Substitutions in a nanobody designed against bacterial acylphosphatase

Target, bacterial acylphosphatase: MATHLHITGIVQGVGYRASFDAEARRLNLSGWVRNRRDGSVEALVDGPAEAIENIIAWSRRGPSLARVTDVHVSVVDSPPPHPGRFEVLPTA

Starting nanobody, numbered sequentially along the chain: QLQLVESGGGLVQAGGSMRLSCAASGTSTILKMGWHRQAPGKQRELVAKIFLTAITYDDSVKGRFTISRDNTKNTVYLQMNSLKVEDTAVYYCAAKPNKGPLKDYWGQGTQVTVSS

The two are predicted to dock like this:
């Protein structure tokens, strides 16, 4: 199982994706983050519950230039494709 | 707006059992739910929580208390067995919704009194 985040607001062009990647690696999370063409950021994370709680809390603040209006969290059955890795994926 | 209503508190003798309920209304999904307690003159402390699928207990209640959740009713329960006088406190339900502002919501609390 993995945790999916759908992040909306002023979250592209402000270093959000790169900062998310750095925080996820610091927390030893597996998964990925990407920009969406609709202006949102999407992430999939997997790891210990405490680390997932921490990345969710971080994601609702973001880097200083971001203005996060919402982070929608859901659980999905499929784990990230590469356990032990965190990746920045192409914009979709 | 999230509202939490606790029920089930009261007076019980040491060694007895009690079940608390907390119903959440005003939102469709809840990310985290749990119980805290505050004894007179003490800080509010975590008793048990459910975050996604993970359950956490304070060491002082492990093996005696059981938290459970009915997602169809947005309700969390705390089954308290082998109660001790030191379990006497106001018990508060807490929840963090899946959407909206970054904050915890709290109920008004329910008194649990364990007599010897």
């Amino acid at each position: 199982m993995a945790t999916h985040l759908h992040i909306t607001g002023i979250v592209q062009g402000v270093g959000y994706r790169a900062s998310f990647d750095a925080e996820a690696r610091r927390l030893n999370l597996s998964g990925w983050v990407r920009n969406r063409r609709d202006g949102s950021v999407e992430a999939l994370v997997d790891g210990p519950a405490e680390a997932i709680e921490n990345i969710i809390a971080w994601s609702r603040r973001g880097p200083s230039l971001a203005r996060v209006t919402d982070v929608h969290v859901s659980v999905v059955d499929s784990p990230p494709p590469h356990p032990g890795r965190f990746e920045v994926l192409p914009t979709a | 707006q999230l509202q939490l209503v606790e029920s089930g508190g009261g007076l019980v003798q040491a060694g007895g059992s009690m079940r608390l309920s907390c119903a959440a209304s005003g939102t469709s999904t809840i990310l985290k739910m749990g119980w805290h307690r505050q004894a007179p003159g003490k800080q509010r402390e975590l008793v048990a929580k459910i975050f996604l699928t993970a359950i956490t207990y304070d060491d002082s209640v492990k093996g005696r208390f059981t938290i459970s959740r009915d997602n169809t009713k947005n309700t969390v329960y705390l089954q308290m067995n082998s109660l001790k006088v030191e379990d006497t406190a106001v018990y508060y339900c807490a929840a963090k919704p899946n959407k909206g502002p970054l904050k915890d919501y709290w109920g008004q609390g329910t008194q649990v009194t364990v007599s010897s």

All structures and outcomes were computed rather than measured, and real binding may differ.

Trial 1. N98→D with K99→Q, both in the binder's CDR3, weakened predicted binding. N98 had rested against target V73 and hydrogen-bonded to its backbone, while its own backbone bonded to target R60. K99 had only grazed target R60 and D70. The variant could not be placed reliably on the target. Losing the better-connected asparagine was a plausible cause, although the two substitutions were not separated.

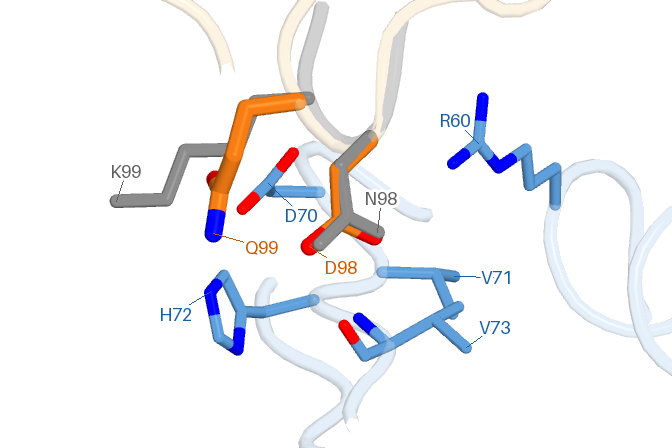
N98→D and K99→Q laid onto the earlier design's pose, with old side chains in gray, new ones in orange and target R60, D70, V71, H72 and V73 in blue. Only one of the repeated predictions is pictured each time, with dashes for its possible hydrogen bonds; some don't hold up in repeat predictions, and the text doesn't count them.

Trial 2. The N98→E variant was predicted to bind worse than the starting design, still the current lead. No dependable pose emerged. Glutamate is longer than asparagine and its charged side chain cannot donate a hydrogen bond, so it may have been unable to reproduce the bond to the backbone of target V73.

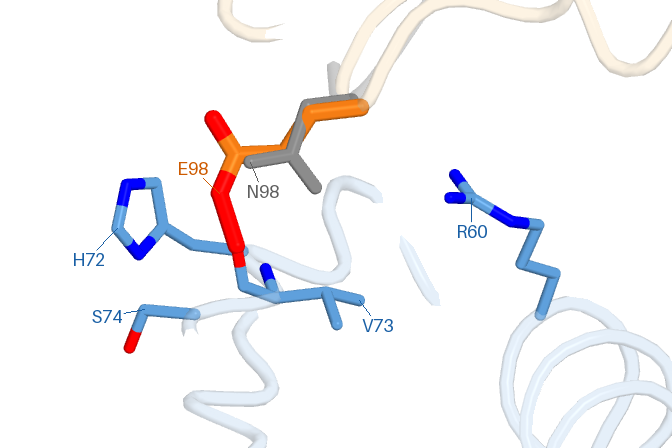
N98→E with target R60, H72, V73 and S74.

Trial 3. F51→V, in CDR2, impaired modelled binding. The phenylalanine had lain against A49, I52 and E53 on a target helix. The variant's placement was uncertain, but since valine is also hydrophobic, the loss suggested that this site needed the reach or broad face of the ring.

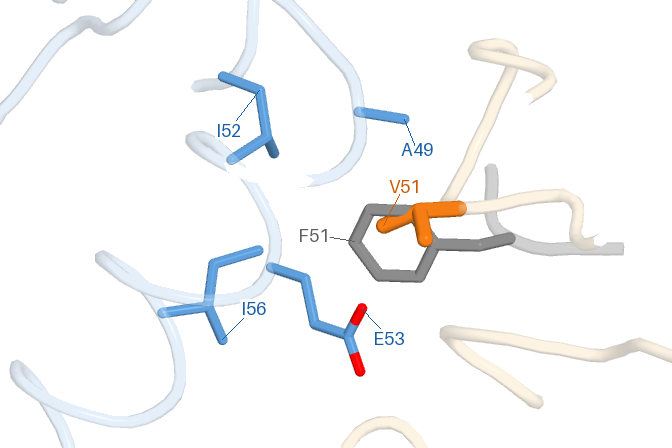
F51→V with target A49, I52, E53 and I56.

Trial 4. Benchmarked against the current lead, the CDR1 variant carrying T29→D and L31→I ranked higher for predicted binding. T29 had made no steady contact, whereas D29 lightly touched target H72. L31 had packed against target V73, which I31 only brushed. These faint contacts did not explain the gain, and neither substitution could be credited alone. Both were carried forward.

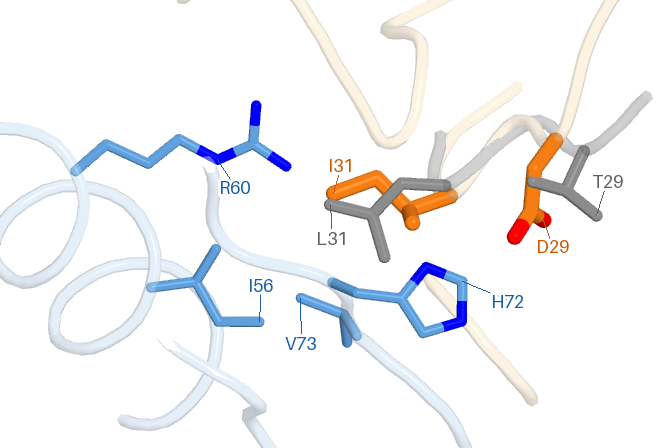
T29→D and L31→I with target I56, R60, H72 and V73.

Trial 5. The outcome of K99→R with L102→H, both in CDR3, was a gain in predicted binding. In the current lead, K99 had simply leaned on target D70; R99 formed a salt bridge with it and also packed against target H72. L102 had contacted target A57 and R60, while H102 both packed against R60 and hydrogen-bonded to it. Elsewhere, binder N98 gained a hydrogen bond to target H72, and binder K96 came close to the like-charged R60. Binder F51 lost contact with target I52, and binder G100 lost a backbone bond to R60. The new polar interactions probably outweighed these costs, and the pair was retained.

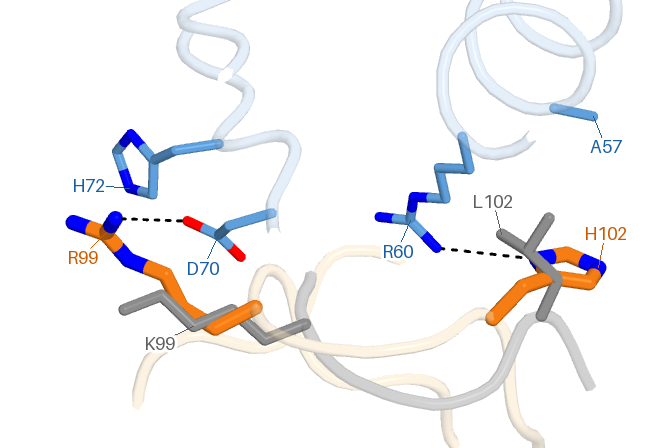
K99→R and L102→H with target A57, R60, D70 and H72.

Trial 6. D29→S in CDR1 with F51→Q in CDR2 greatly weakened predicted binding. In the current lead, D29 hydrogen-bonded to target H72, and F51 covered target E53 and I56. The variant had no reliable pose. Serine may have been too short for that bond and glutamine too polar for the helix surface, but their shares of the loss were unresolved.

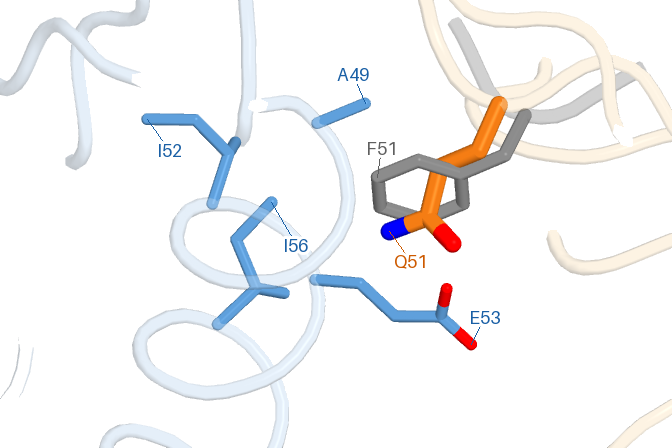
F51→Q with target A49, I52, E53 and I56.

Trial 7. The variant combining K32→N in CDR1 with F51→H was predicted to bind far worse. K32 had formed a salt bridge with target E53, against which F51 also packed. Neutral asparagine cannot replace that charge pair, and histidine offers a smaller, more polar ring. Two holds on the same helix may therefore have weakened together, although no trustworthy complex was obtained to show it.

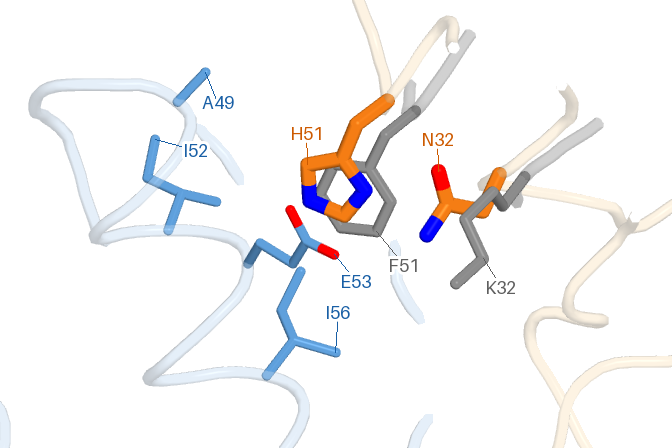
K32→N and F51→H with target A49, I52, E53 and I56.

Trial 8. K49→M, in the binder's CDR2, impaired computed binding. The lysine had supplied a second salt bridge to target E53, whereas methionine found no lasting contact. Binder F51 also lost its packing against target I56. Because methionine is similar in length to lysine but uncharged, the result pointed to the positive charge as the useful feature, even with binder K32 still present.

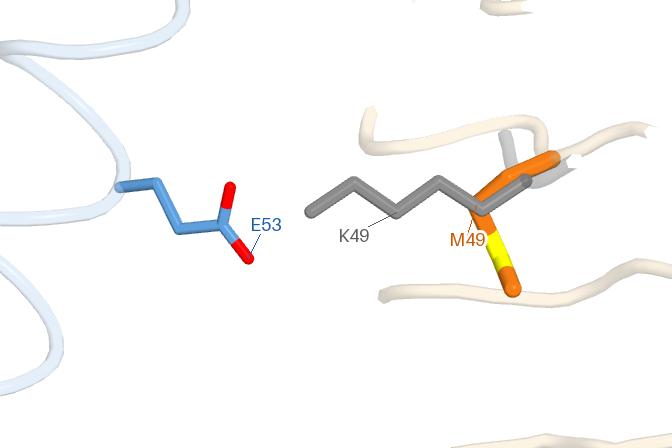
K49→M with target E53.

Trial 9. Compared with the current lead, the CDR3 variant with R99→Y and G100→K ranked lower for predicted binding. Y99 only skimmed target D70, giving up the arginine's salt bridge there and its packing against target H72. G100 had scarcely reached D70, while K100 lay against target T69 and hydrogen-bonded to its backbone. Binder F51 also regained target I52. These additions apparently did not make up for the arginine, though losing glycine's flexibility could also have contributed.

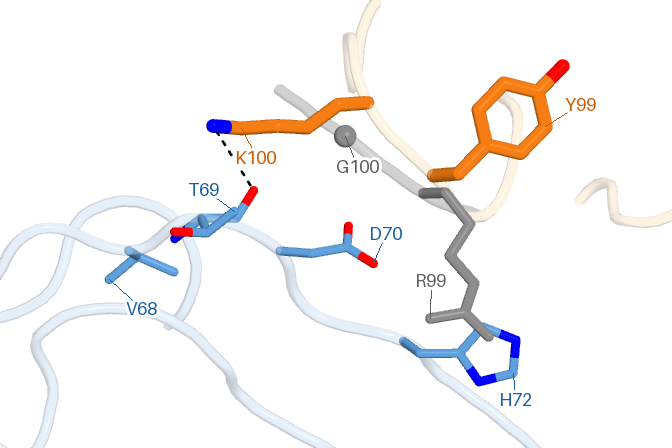
R99→Y and G100→K with target V68, T69, D70 and H72.

Trial 10. The outcome of F51→N with R99→S was a large loss of predicted binding. Small polar side chains replaced both the ring on target E53 and I56 and the arginine on target D70 and H72. The variant could not be positioned with confidence, consistent with CDR2 and CDR3 each losing an anchor.

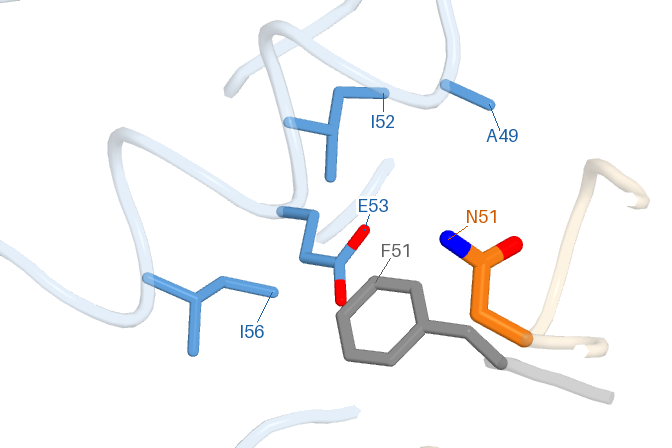
F51→N with target A49, I52, E53 and I56.

Trial 11. I31→Y in CDR1 with H102→Q in CDR3 sharply weakened modelled binding. In the current lead, I31 sat against target I56 and V73, but Y31 made only glancing contact with target I56 and R60. Q102 kept both the hydrogen bond and the packing that histidine had made with R60. Binder F51 and L52 gained contacts with target I52 and T3, respectively. A poor fit of the bulky tyrosine seemed the likelier cause, although it was not tested alone.

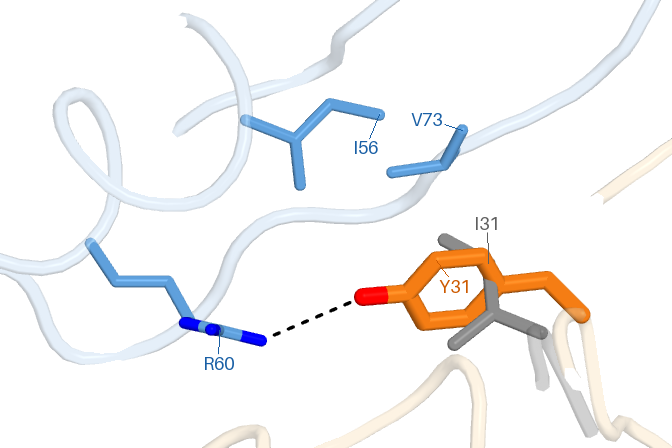
I31→Y with target I56, R60 and V73.

Trial 12. The variant with N98→S and H102→G was expected to bind worse than the current lead. N98 had hydrogen-bonded to target H72 and the V73 backbone and packed against V73; S98 made only a backbone-to-backbone bond with V73. G102 lost the histidine's hydrogen bond to target R60 and hardly touched it. Binder D29 lost its bond to H72 and binder L52 its packing on V73, while binder R99 gained a bond to H72 and binder F51 reached target I52. Shortening both side chains probably removed more than the rearrangement restored.

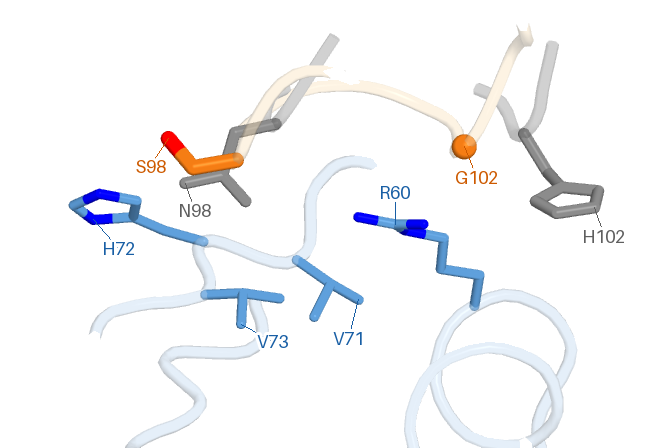
N98→S and H102→G with target R60, V71, H72 and V73.

Trial 13. F51→E with R99→K severely impaired predicted binding. No credible pose was found. Glutamate removed the ring from target E53 and I56 and may have been repelled by E53. Lysine preserved the charge at binder position 99, but in an earlier lead it had not formed arginine's salt bridge with target D70. Either substitution could have contributed.

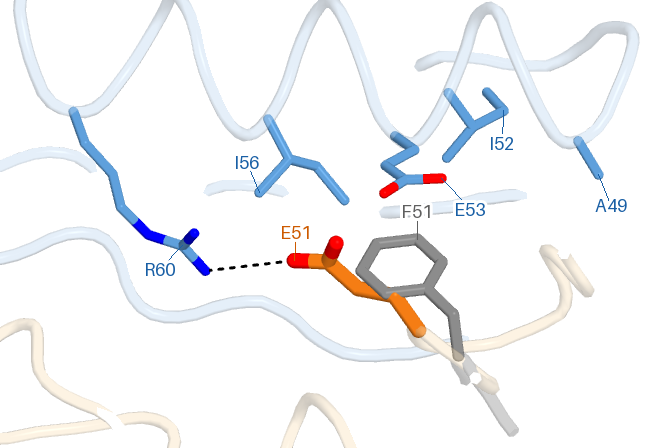
F51→E with target A49, I52, E53, I56 and R60.

Trial 14. Benchmarked against the current lead, the K96→L variant in CDR3 ranked far higher for predicted binding. K96 had held a positive charge near that of target R60. Leucine made only marginal contact with R60, so the benefit probably came from relieving repulsion more than from its own packing. Binder N98 also recovered its backbone bond to R60, and binder F51 and H102 gained packing against target I52 and I56, respectively. The substitution was carried forward.

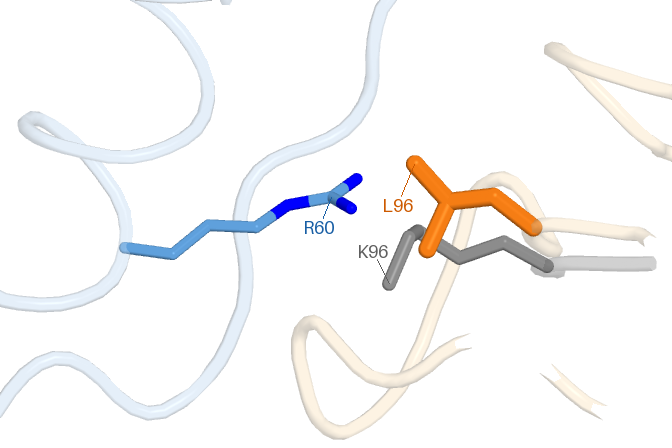
K96→L with target R60.

Trial 15. The outcome of L52→I, in the binder's CDR2, was a loss of computed binding. Leucine had packed against V73 and V75 on a target strand, whereas isoleucine merely brushed those residues and target T3. The two side chains are alike in size and hydrophobicity, so branching closer to the backbone probably fitted this surface less well.

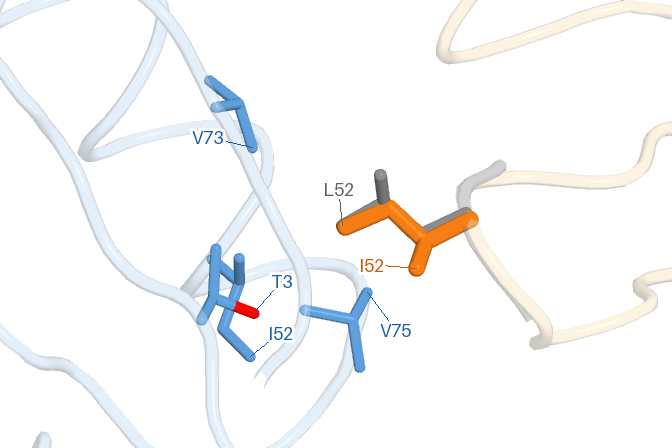
Binder L52→I with target T3, I52, V73 and V75.

Trial 16. N98→A weakened predicted binding. Alanine made backbone hydrogen bonds to target R60 and V73 but lacked the asparagine's bond to target H72 and its packing against V73. Binder P97 gained a backbone bond to R60, while binder L52 lost its packing on V73 and binder H102 its packing on target I56 and A57. Backbone bonds alone appeared insufficient to replace the amide side chain.

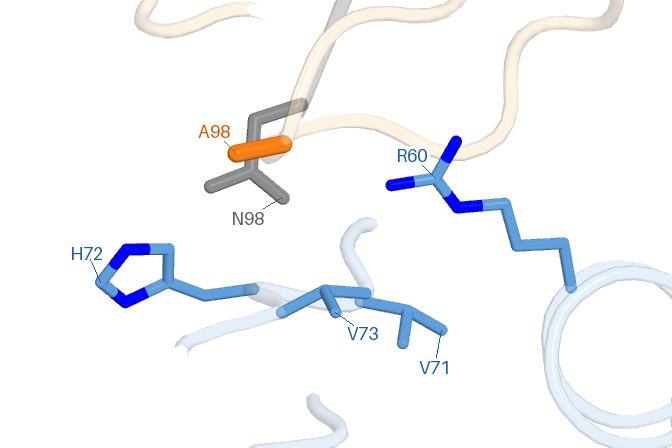
N98→A with target R60, V71, H72 and V73.

The best design overall was the lead from trial 14, carrying T29→D, L31→I, K96→L, K99→R and L102→H. It ranked far above the start for predicted binding, and its interface was modelled with confidence.

Final nanobody: QLQLVESGGGLVQAGGSMRLSCAASGTSDIIKMGWHRQAPGKQRELVAKIFLTAITYDDSVKGRFTISRDNTKNTVYLQMNSLKVEDTAVYYCAALPNRGPHKDYWGQGTQVTVSS

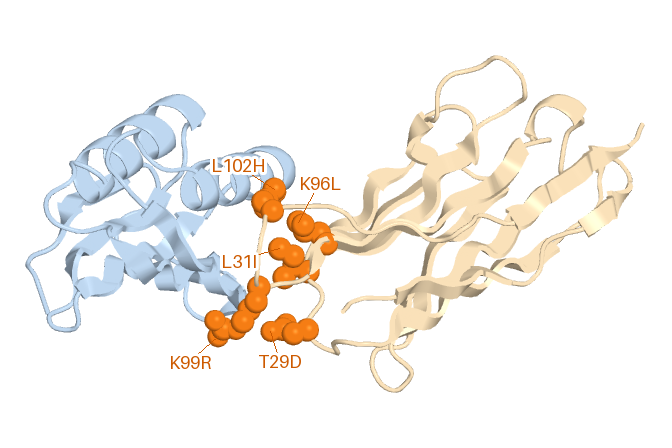
The whole final complex, with the target in pale blue, the binder in pale orange and side chains that differ from the start as orange spheres.

On the target helix, the predictions favored a large hydrophobic ring at binder position 51, where phenylalanine covered target A49, I52, E53 and I56, together with positive charges at binder 32 and 49 to pair with E53. Around target R60, they favored an uncharged residue at binder 96 and a side chain at 102 able to both pack and hydrogen-bond, as histidine did.

Along the target strand, they favored asparagine at binder 98 for hydrogen bonds to target H72 and the V73 backbone, arginine at 99 for the salt bridge with target D70, and leucine at 52 against target V73 and V75. Binder D29 and I31 added a hydrogen bond to H72 and aliphatic packing on V73. The preferences at 29, 31, 32, 99 and 102 were less certain, because these positions changed only in pairs.

The predictions argued against a positive charge at binder 96, smaller or polar residues at 51, acidic or shortened side chains at 98, isoleucine at 52, and removal of the salt bridges to target E53 or D70. More tentatively, they also disfavored a bulky aromatic residue at binder 31.